# Side-chain choices in a nanobody against a Micrococcales globin

Target, a Micrococcales globin (possibly one domain of the protein): MGDAREAAEAASSDSFYAQVGGHETFEKLTREFYARVAEDPDFKALYPEQDLGPAEERLRMFLEQYWGGPTTYSEQRGHPRLRMRHAPFPVDTWARETWLRHMRAAMDTLELSPLHDGIMWDYFDRAAHAMVNRPG

Starting nanobody (VHH): QVQLVESGGGLVQAGGSLRLSCAASGFTSNIYSEAWFRRAPGKEREFVAYIGIRGTTTEYTDSVKGRFTISRDHAKNTVSLQMNSLRPEDTAVYYCAKLRLVGGPFEIYWGQGTRVTVSA

The site centered on the globin's helical stretch from Pro114 to His129. Nanobody framework residues Phe37 and Phe47 covered the hydrophobic end at target Leu115, CDR2 ran along the helix toward target Arg126, and CDR3 reached across to target Trp67. Numbering is sequential along each chain and follows no antibody scheme.

All structures and binding effects here were computed, and none was tested experimentally. Each step made one substitution in the working design, meaning the best variant up to that point.

## The CDR loops around the site

Step 1 was G104H in CDR3, where the glycine had brushed target Ser15, Phe16, Trp67 and Gly68. The variant was predicted to bind more weakly and was set aside. It had no reliable pose, so crowding by the added ring was only a plausible explanation.

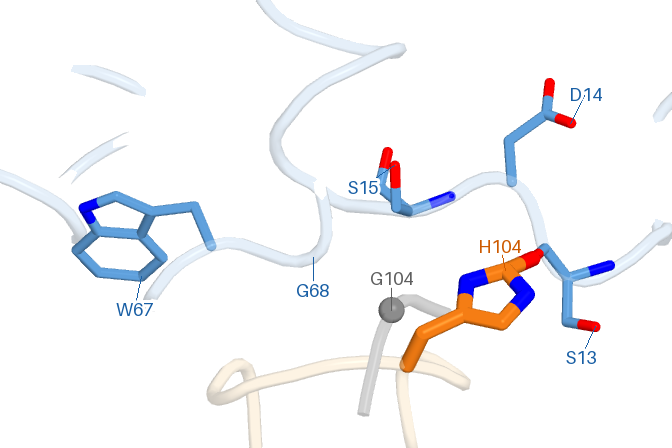
G104H beside target Ser15, Trp67 and Gly68, with the old residue gray, the new one orange and the target blue. The close-ups each come from a single predicted structure, whose polar contacts are dashed; only those that persist from model to model count as bonds in the text.

Step 2, T57V, changed a CDR2 threonine that lay against target Gly118 and hydrogen-bonded to target Asp122. This was expected to enhance affinity greatly, and it entered the working design. Valine gave up the hydrogen bond but kept touching Asp122 and met target Trp121. Replacing a hydroxyl with a methyl probably suited that aromatic neighbor, and a surface hydrogen bond is often worth little because water competes for it.

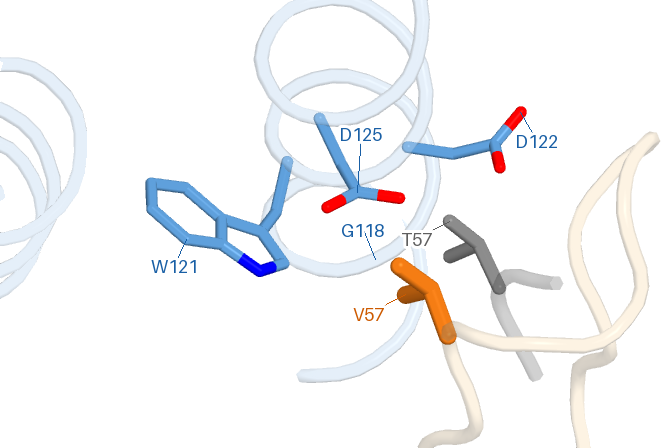
T57V with target Gly118, Trp121, Asp122 and Asp125.

In step 3, E34D shortened a CDR1 glutamate that had no persistent target contact. Predicted affinity hardly moved, so Glu34 stayed. Aspartate also made no lasting contact and carried the same charge, which likely explained the indifference.

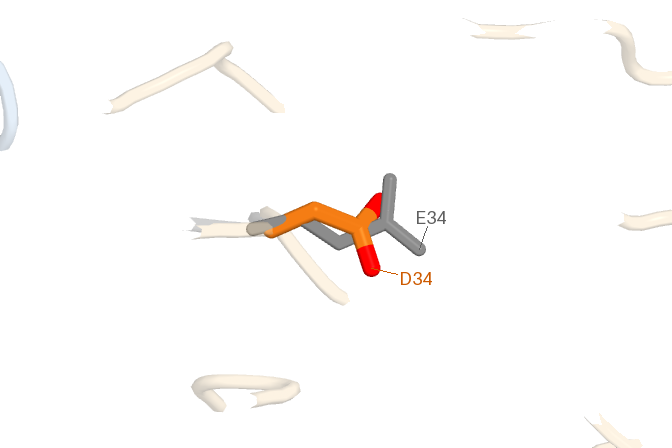
E34D, with no target residue near enough to draw.

## CDR2 and CDR3 around target Gly118 and Ile119

Step 4 made Y50I in CDR2, where the tyrosine had rested on target Leu115, Gly118, Ile119 and Asp122. It was predicted to destabilize the complex severely and was dropped. No dependable pose emerged. A helical glycine leaves a shallow hollow that a flat ring can cover, and branched isoleucine may have fitted it poorly.

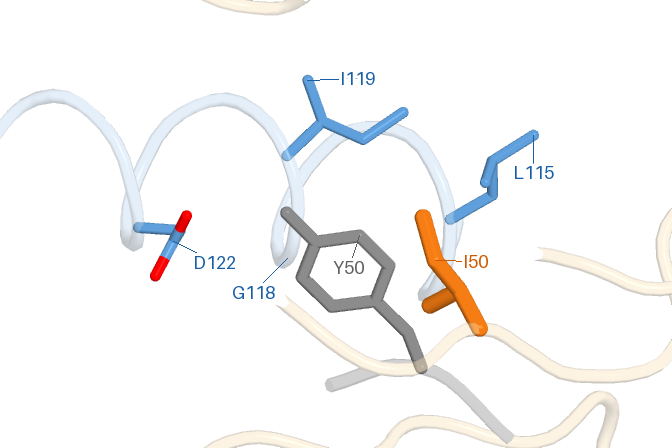
Y50I facing target Leu115, Gly118, Ile119 and Asp122.

G52L, in step 5, replaced a CDR2 glycine that only grazed target Asp122. Much weaker binding was predicted, and Gly52 remained. The variant could not be placed with confidence, but the loop probably ran too close to the helix to admit leucine.

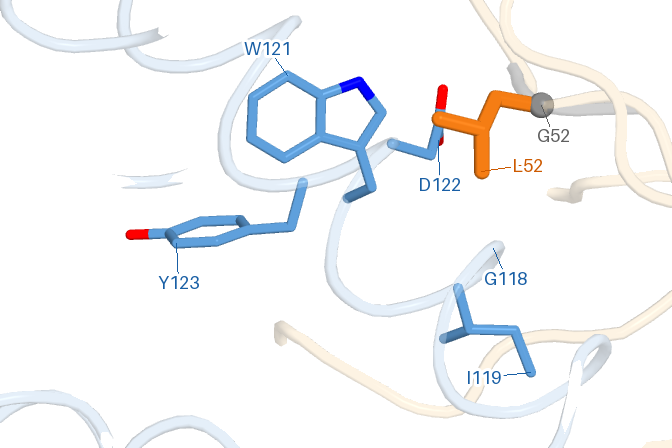
G52L overlaid on the earlier pose, near target Gly118, Ile119 and Asp122.

Step 6 introduced F106L in CDR3, whose phenylalanine had touched target Phe16 and Ile119. The substitution was predicted to stabilize the complex and was carried forward with T57V. Leucine kept only the Ile119 contact, and binder Tyr50 lost touch with target Leu115. Those losses did not explain the gain, though a smaller side chain may have settled in with less strain.

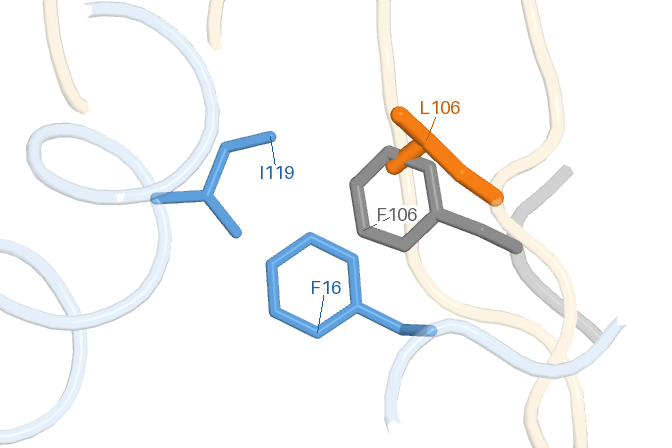
F106L next to target Phe16 and Ile119.

In step 7, Y50S exchanged the tyrosine, now lying on target Gly118, Ile119 and Asp122, for serine. This was expected to reduce affinity sharply and was not kept. The pose was uncertain, but serine's hydroxyl presumably could not make up for the missing ring surface.

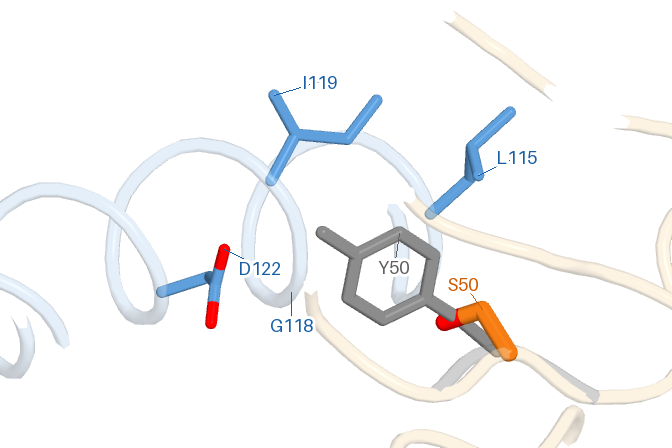
Y50S overlaid on the earlier pose, with target Gly118, Ile119 and Asp122.

Step 8, G52A, added a methyl where glycine had skimmed target Asp122. The variant was predicted to bind far more weakly and was discarded without a trustworthy pose. Such a cost for so small a group suggested either no spare room or a backbone shape that only glycine adopts easily.

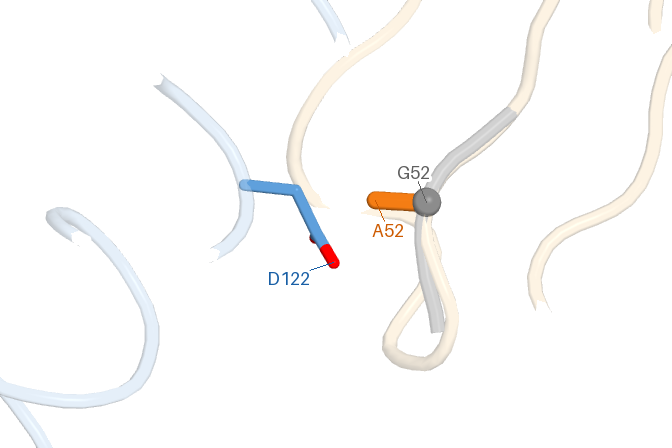
G52A overlaid on the earlier pose, beside target Asp122.

## The target's aromatic patch and the middle of the helix

Step 9 was L101F, at a CDR3 leucine nestled against target Phe16 and Trp67. The predicted stability of the complex was essentially unchanged, and the working design kept leucine. Phenylalanine held both partners and added target Tyr66, while binder Arg54 gained a hydrogen bond to target His129. The extra contacts may have been offset by the cost of accommodating the ring.

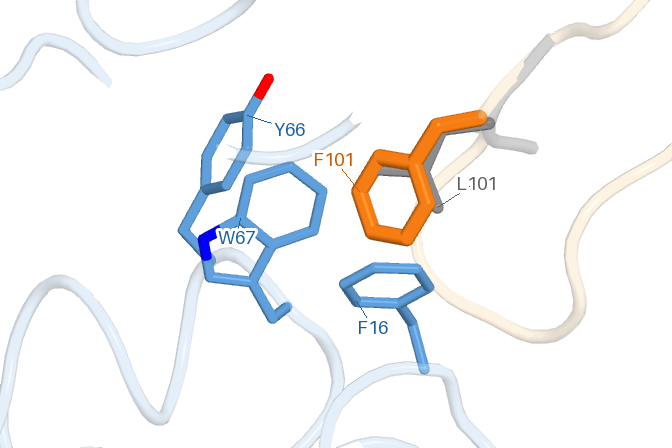
L101F with target Phe16, Tyr66 and Trp67, the earlier binder overlaid on the new pose.

Y50K followed in step 10, replacing the ring over target Gly118, Ile119 and Asp122. It was predicted to destabilize the complex greatly, so Tyr50 stayed. No pose was well defined. Despite the nearby aspartate, a flexible, charged chain was probably a poor cover for this largely nonpolar spot.

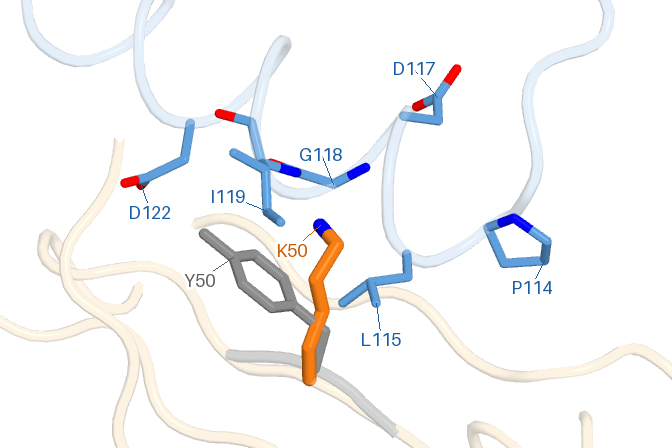
Y50K overlaid on the earlier pose, near target Asp117, Gly118, Ile119 and Asp122.

Step 11, I53Y, altered a CDR2 isoleucine that leaned on target Arg126 and hydrogen-bonded through its backbone to target Asp122. The change was expected to reduce affinity and was left out. Tyrosine preserved both interactions, and hydrogen bonds appeared from binder Tyr50 to target Asp122 and from binder Arg54 to target His129. The contacts thus left the decline unexplained.

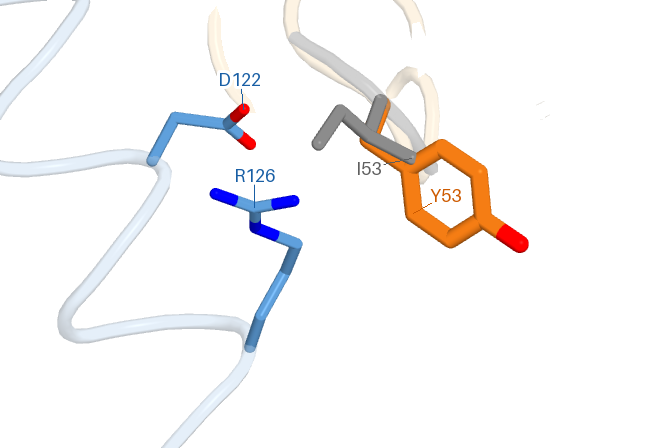
I53Y with target Asp122 and Arg126, the earlier binder overlaid on the new pose.

In step 12, Y50L put leucine where tyrosine had spanned target Gly118, Ile119 and Asp122. This variant was predicted to bind much more weakly and was rejected. Leucine reached only Gly118. Elsewhere, binder Ser33 hydrogen-bonded to target Asp122, and binder Arg54 touched target Asp125 and bonded to His129. These additions apparently could not replace the ring's broad coverage.

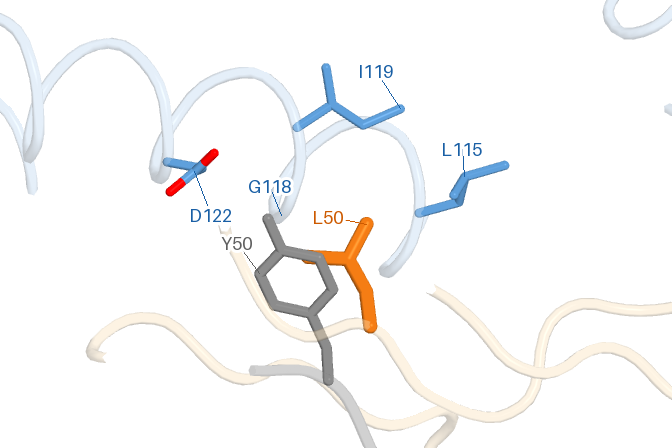
Y50L against target Leu115, Gly118, Ile119 and Asp122.

Step 13 made Y50Q at the same tyrosine over target Gly118, Ile119 and Asp122. A large drop in affinity was expected, and the working design stood. Glutamine gave no convincing pose, and its hydrogen-bonding amide was likely no substitute for an aromatic face.

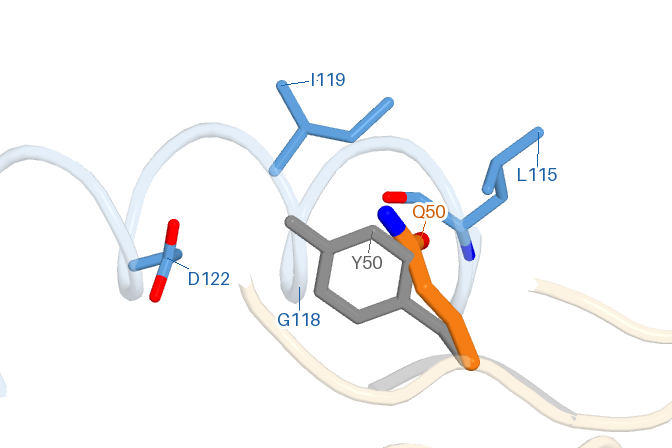
Y50Q overlaid on the earlier pose, with target Gly118, Ile119 and Asp122.

## Close approaches to target Leu115 and Asp122

Step 14, L99V, shortened a CDR3 leucine in light contact with target Leu115. It was predicted to destabilize the complex substantially and was not retained. Valine had no lasting target contact, and the nanobody shifted, bringing its Leu106 onto target Phe16 and its Ile108 onto target Ala11. Leu99 may therefore have supported the shape or seating of CDR3.

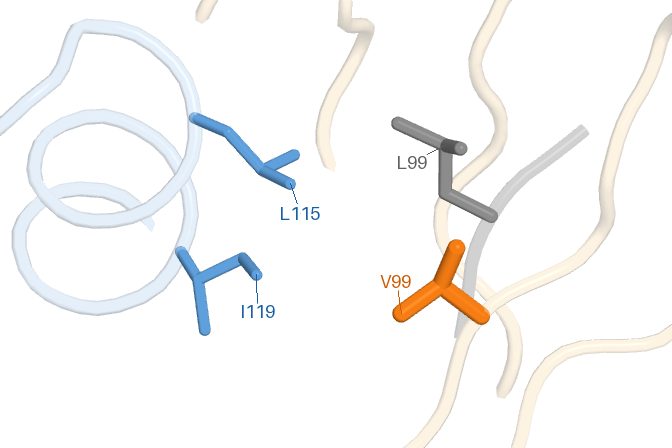
L99V near target Leu115 and Ile119.

With G52K, step 15 placed lysine at the glycine bordering target Asp122. Far weaker binding was predicted, and glycine was kept. There was no reliable pose to show a salt bridge, and any charge attraction was probably outweighed by crowding or backbone strain.

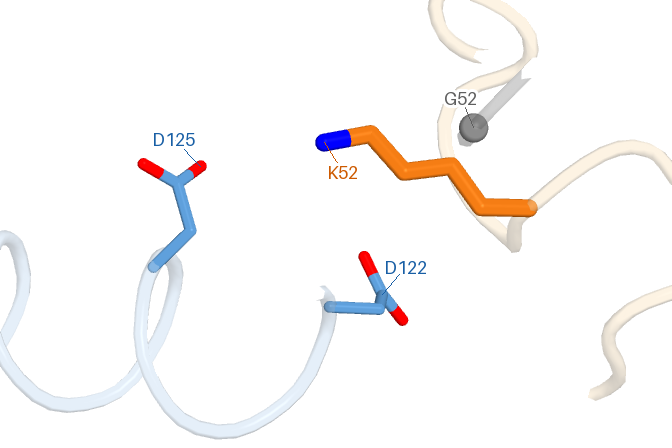
G52K beside target Asp122 and Asp125.

Step 16 tried G52H at that same glancing contact with target Asp122. It was expected to reduce affinity steeply and was abandoned. Its placement was also unresolved. With small, hydrophobic, charged and aromatic replacements all faring alike, having any side chain seemed to be the problem.

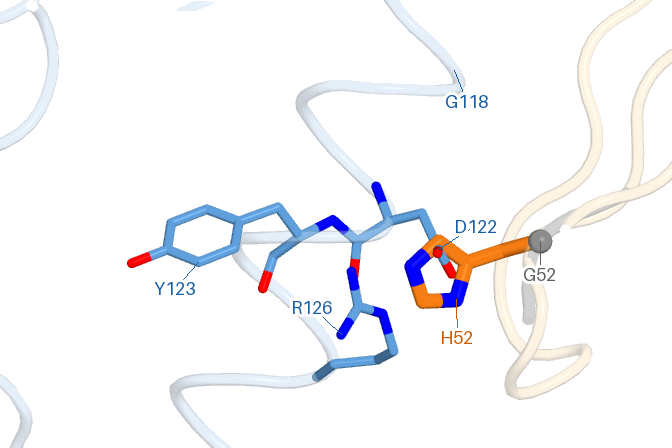
G52H overlaid on the earlier pose, near target Asp122, Tyr123 and Arg126.

## The flanks at target Trp67 and Asp117

In step 17, L101V trimmed the leucine resting on target Phe16 and Trp67. The variant was predicted to bind more tightly and became the working design. Valine retained both contacts, and binder Arg54 hydrogen-bonded to target His129. That bond had also appeared in variants that did not improve, so a neater fit of the compact side chain was the likelier reason.

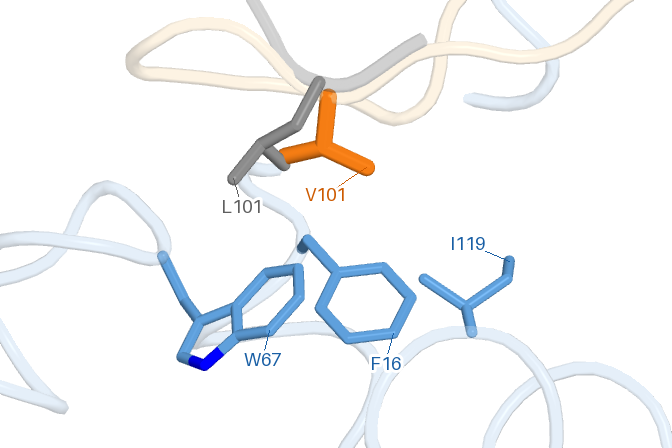
L101V with target Phe16, Trp67 and Ile119.

Step 18, E59M, replaced a CDR2 glutamate that touched target Gly118 and sat near the like charge of target Asp117. Affinity was expected to stay about level, so Glu59 remained. Methionine removed the charge pairing and contacted target Pro114 as well as Gly118. The repulsion may have been mild, perhaps because solvent screened it.

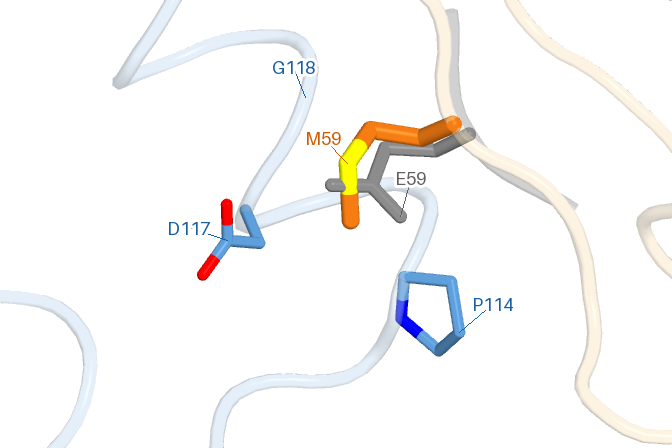
E59M beside target Pro114, Asp117 and Gly118.

## The interface as a whole

The best design overall was T57V+F106L+L101V, which was predicted to bind far more tightly than the start and had a confidently modeled interface.

Its sequence: QVQLVESGGGLVQAGGSLRLSCAASGFTSNIYSEAWFRRAPGKEREFVAYIGIRGTVTEYTDSVKGRFTISRDHAKNTVSLQMNSLRPEDTAVYYCAKLRVVGGPLEIYWGQGTRVTVSA

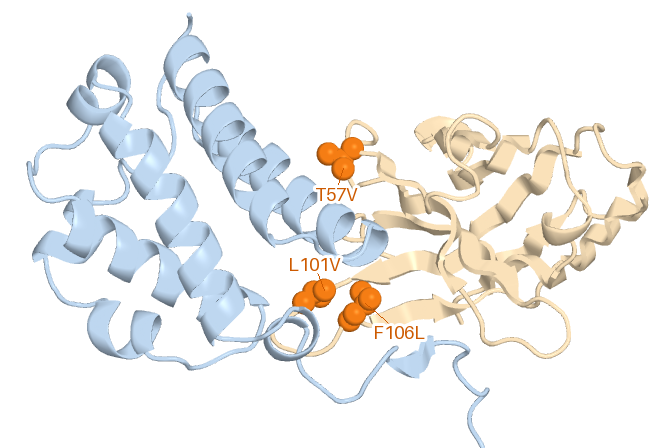
The whole final complex, with the target pale blue, the nanobody pale orange and the substituted side chains as orange spheres.

The predictions favored a binder whose CDR2 lay closely along the target helix. That called for the ring of binder Tyr50 over target Gly118, Ile119 and Asp122, no side chain at binder position 52, and a small hydrophobic Val57 beside target Trp121. At the helix's polar end, binder Ile53 bonded through its backbone to target Asp122, while binder Arg54 formed a salt bridge and Thr56 a hydrogen bond with target Asp125. Framework Phe37 and Phe47 covered target Leu115, though they, like Arg54 and Thr56, were never varied.

In CDR3, the models preferred modest aliphatic side chains, with Val101 on target Phe16 and Trp67 and Leu106 on target Ile119. Smaller was not always better, since binder position 99 favored leucine over valine. Binder Gly104, which ended up in a backbone hydrogen bond with target Phe16, was preferred to histidine.

The predictions argued against losing the ring at binder position 50, adding bulk at 52, 53 or 104, and shortening 99. Overall they favored close fit over additional contacts, and a residue that scarcely met the target was not necessarily free to change.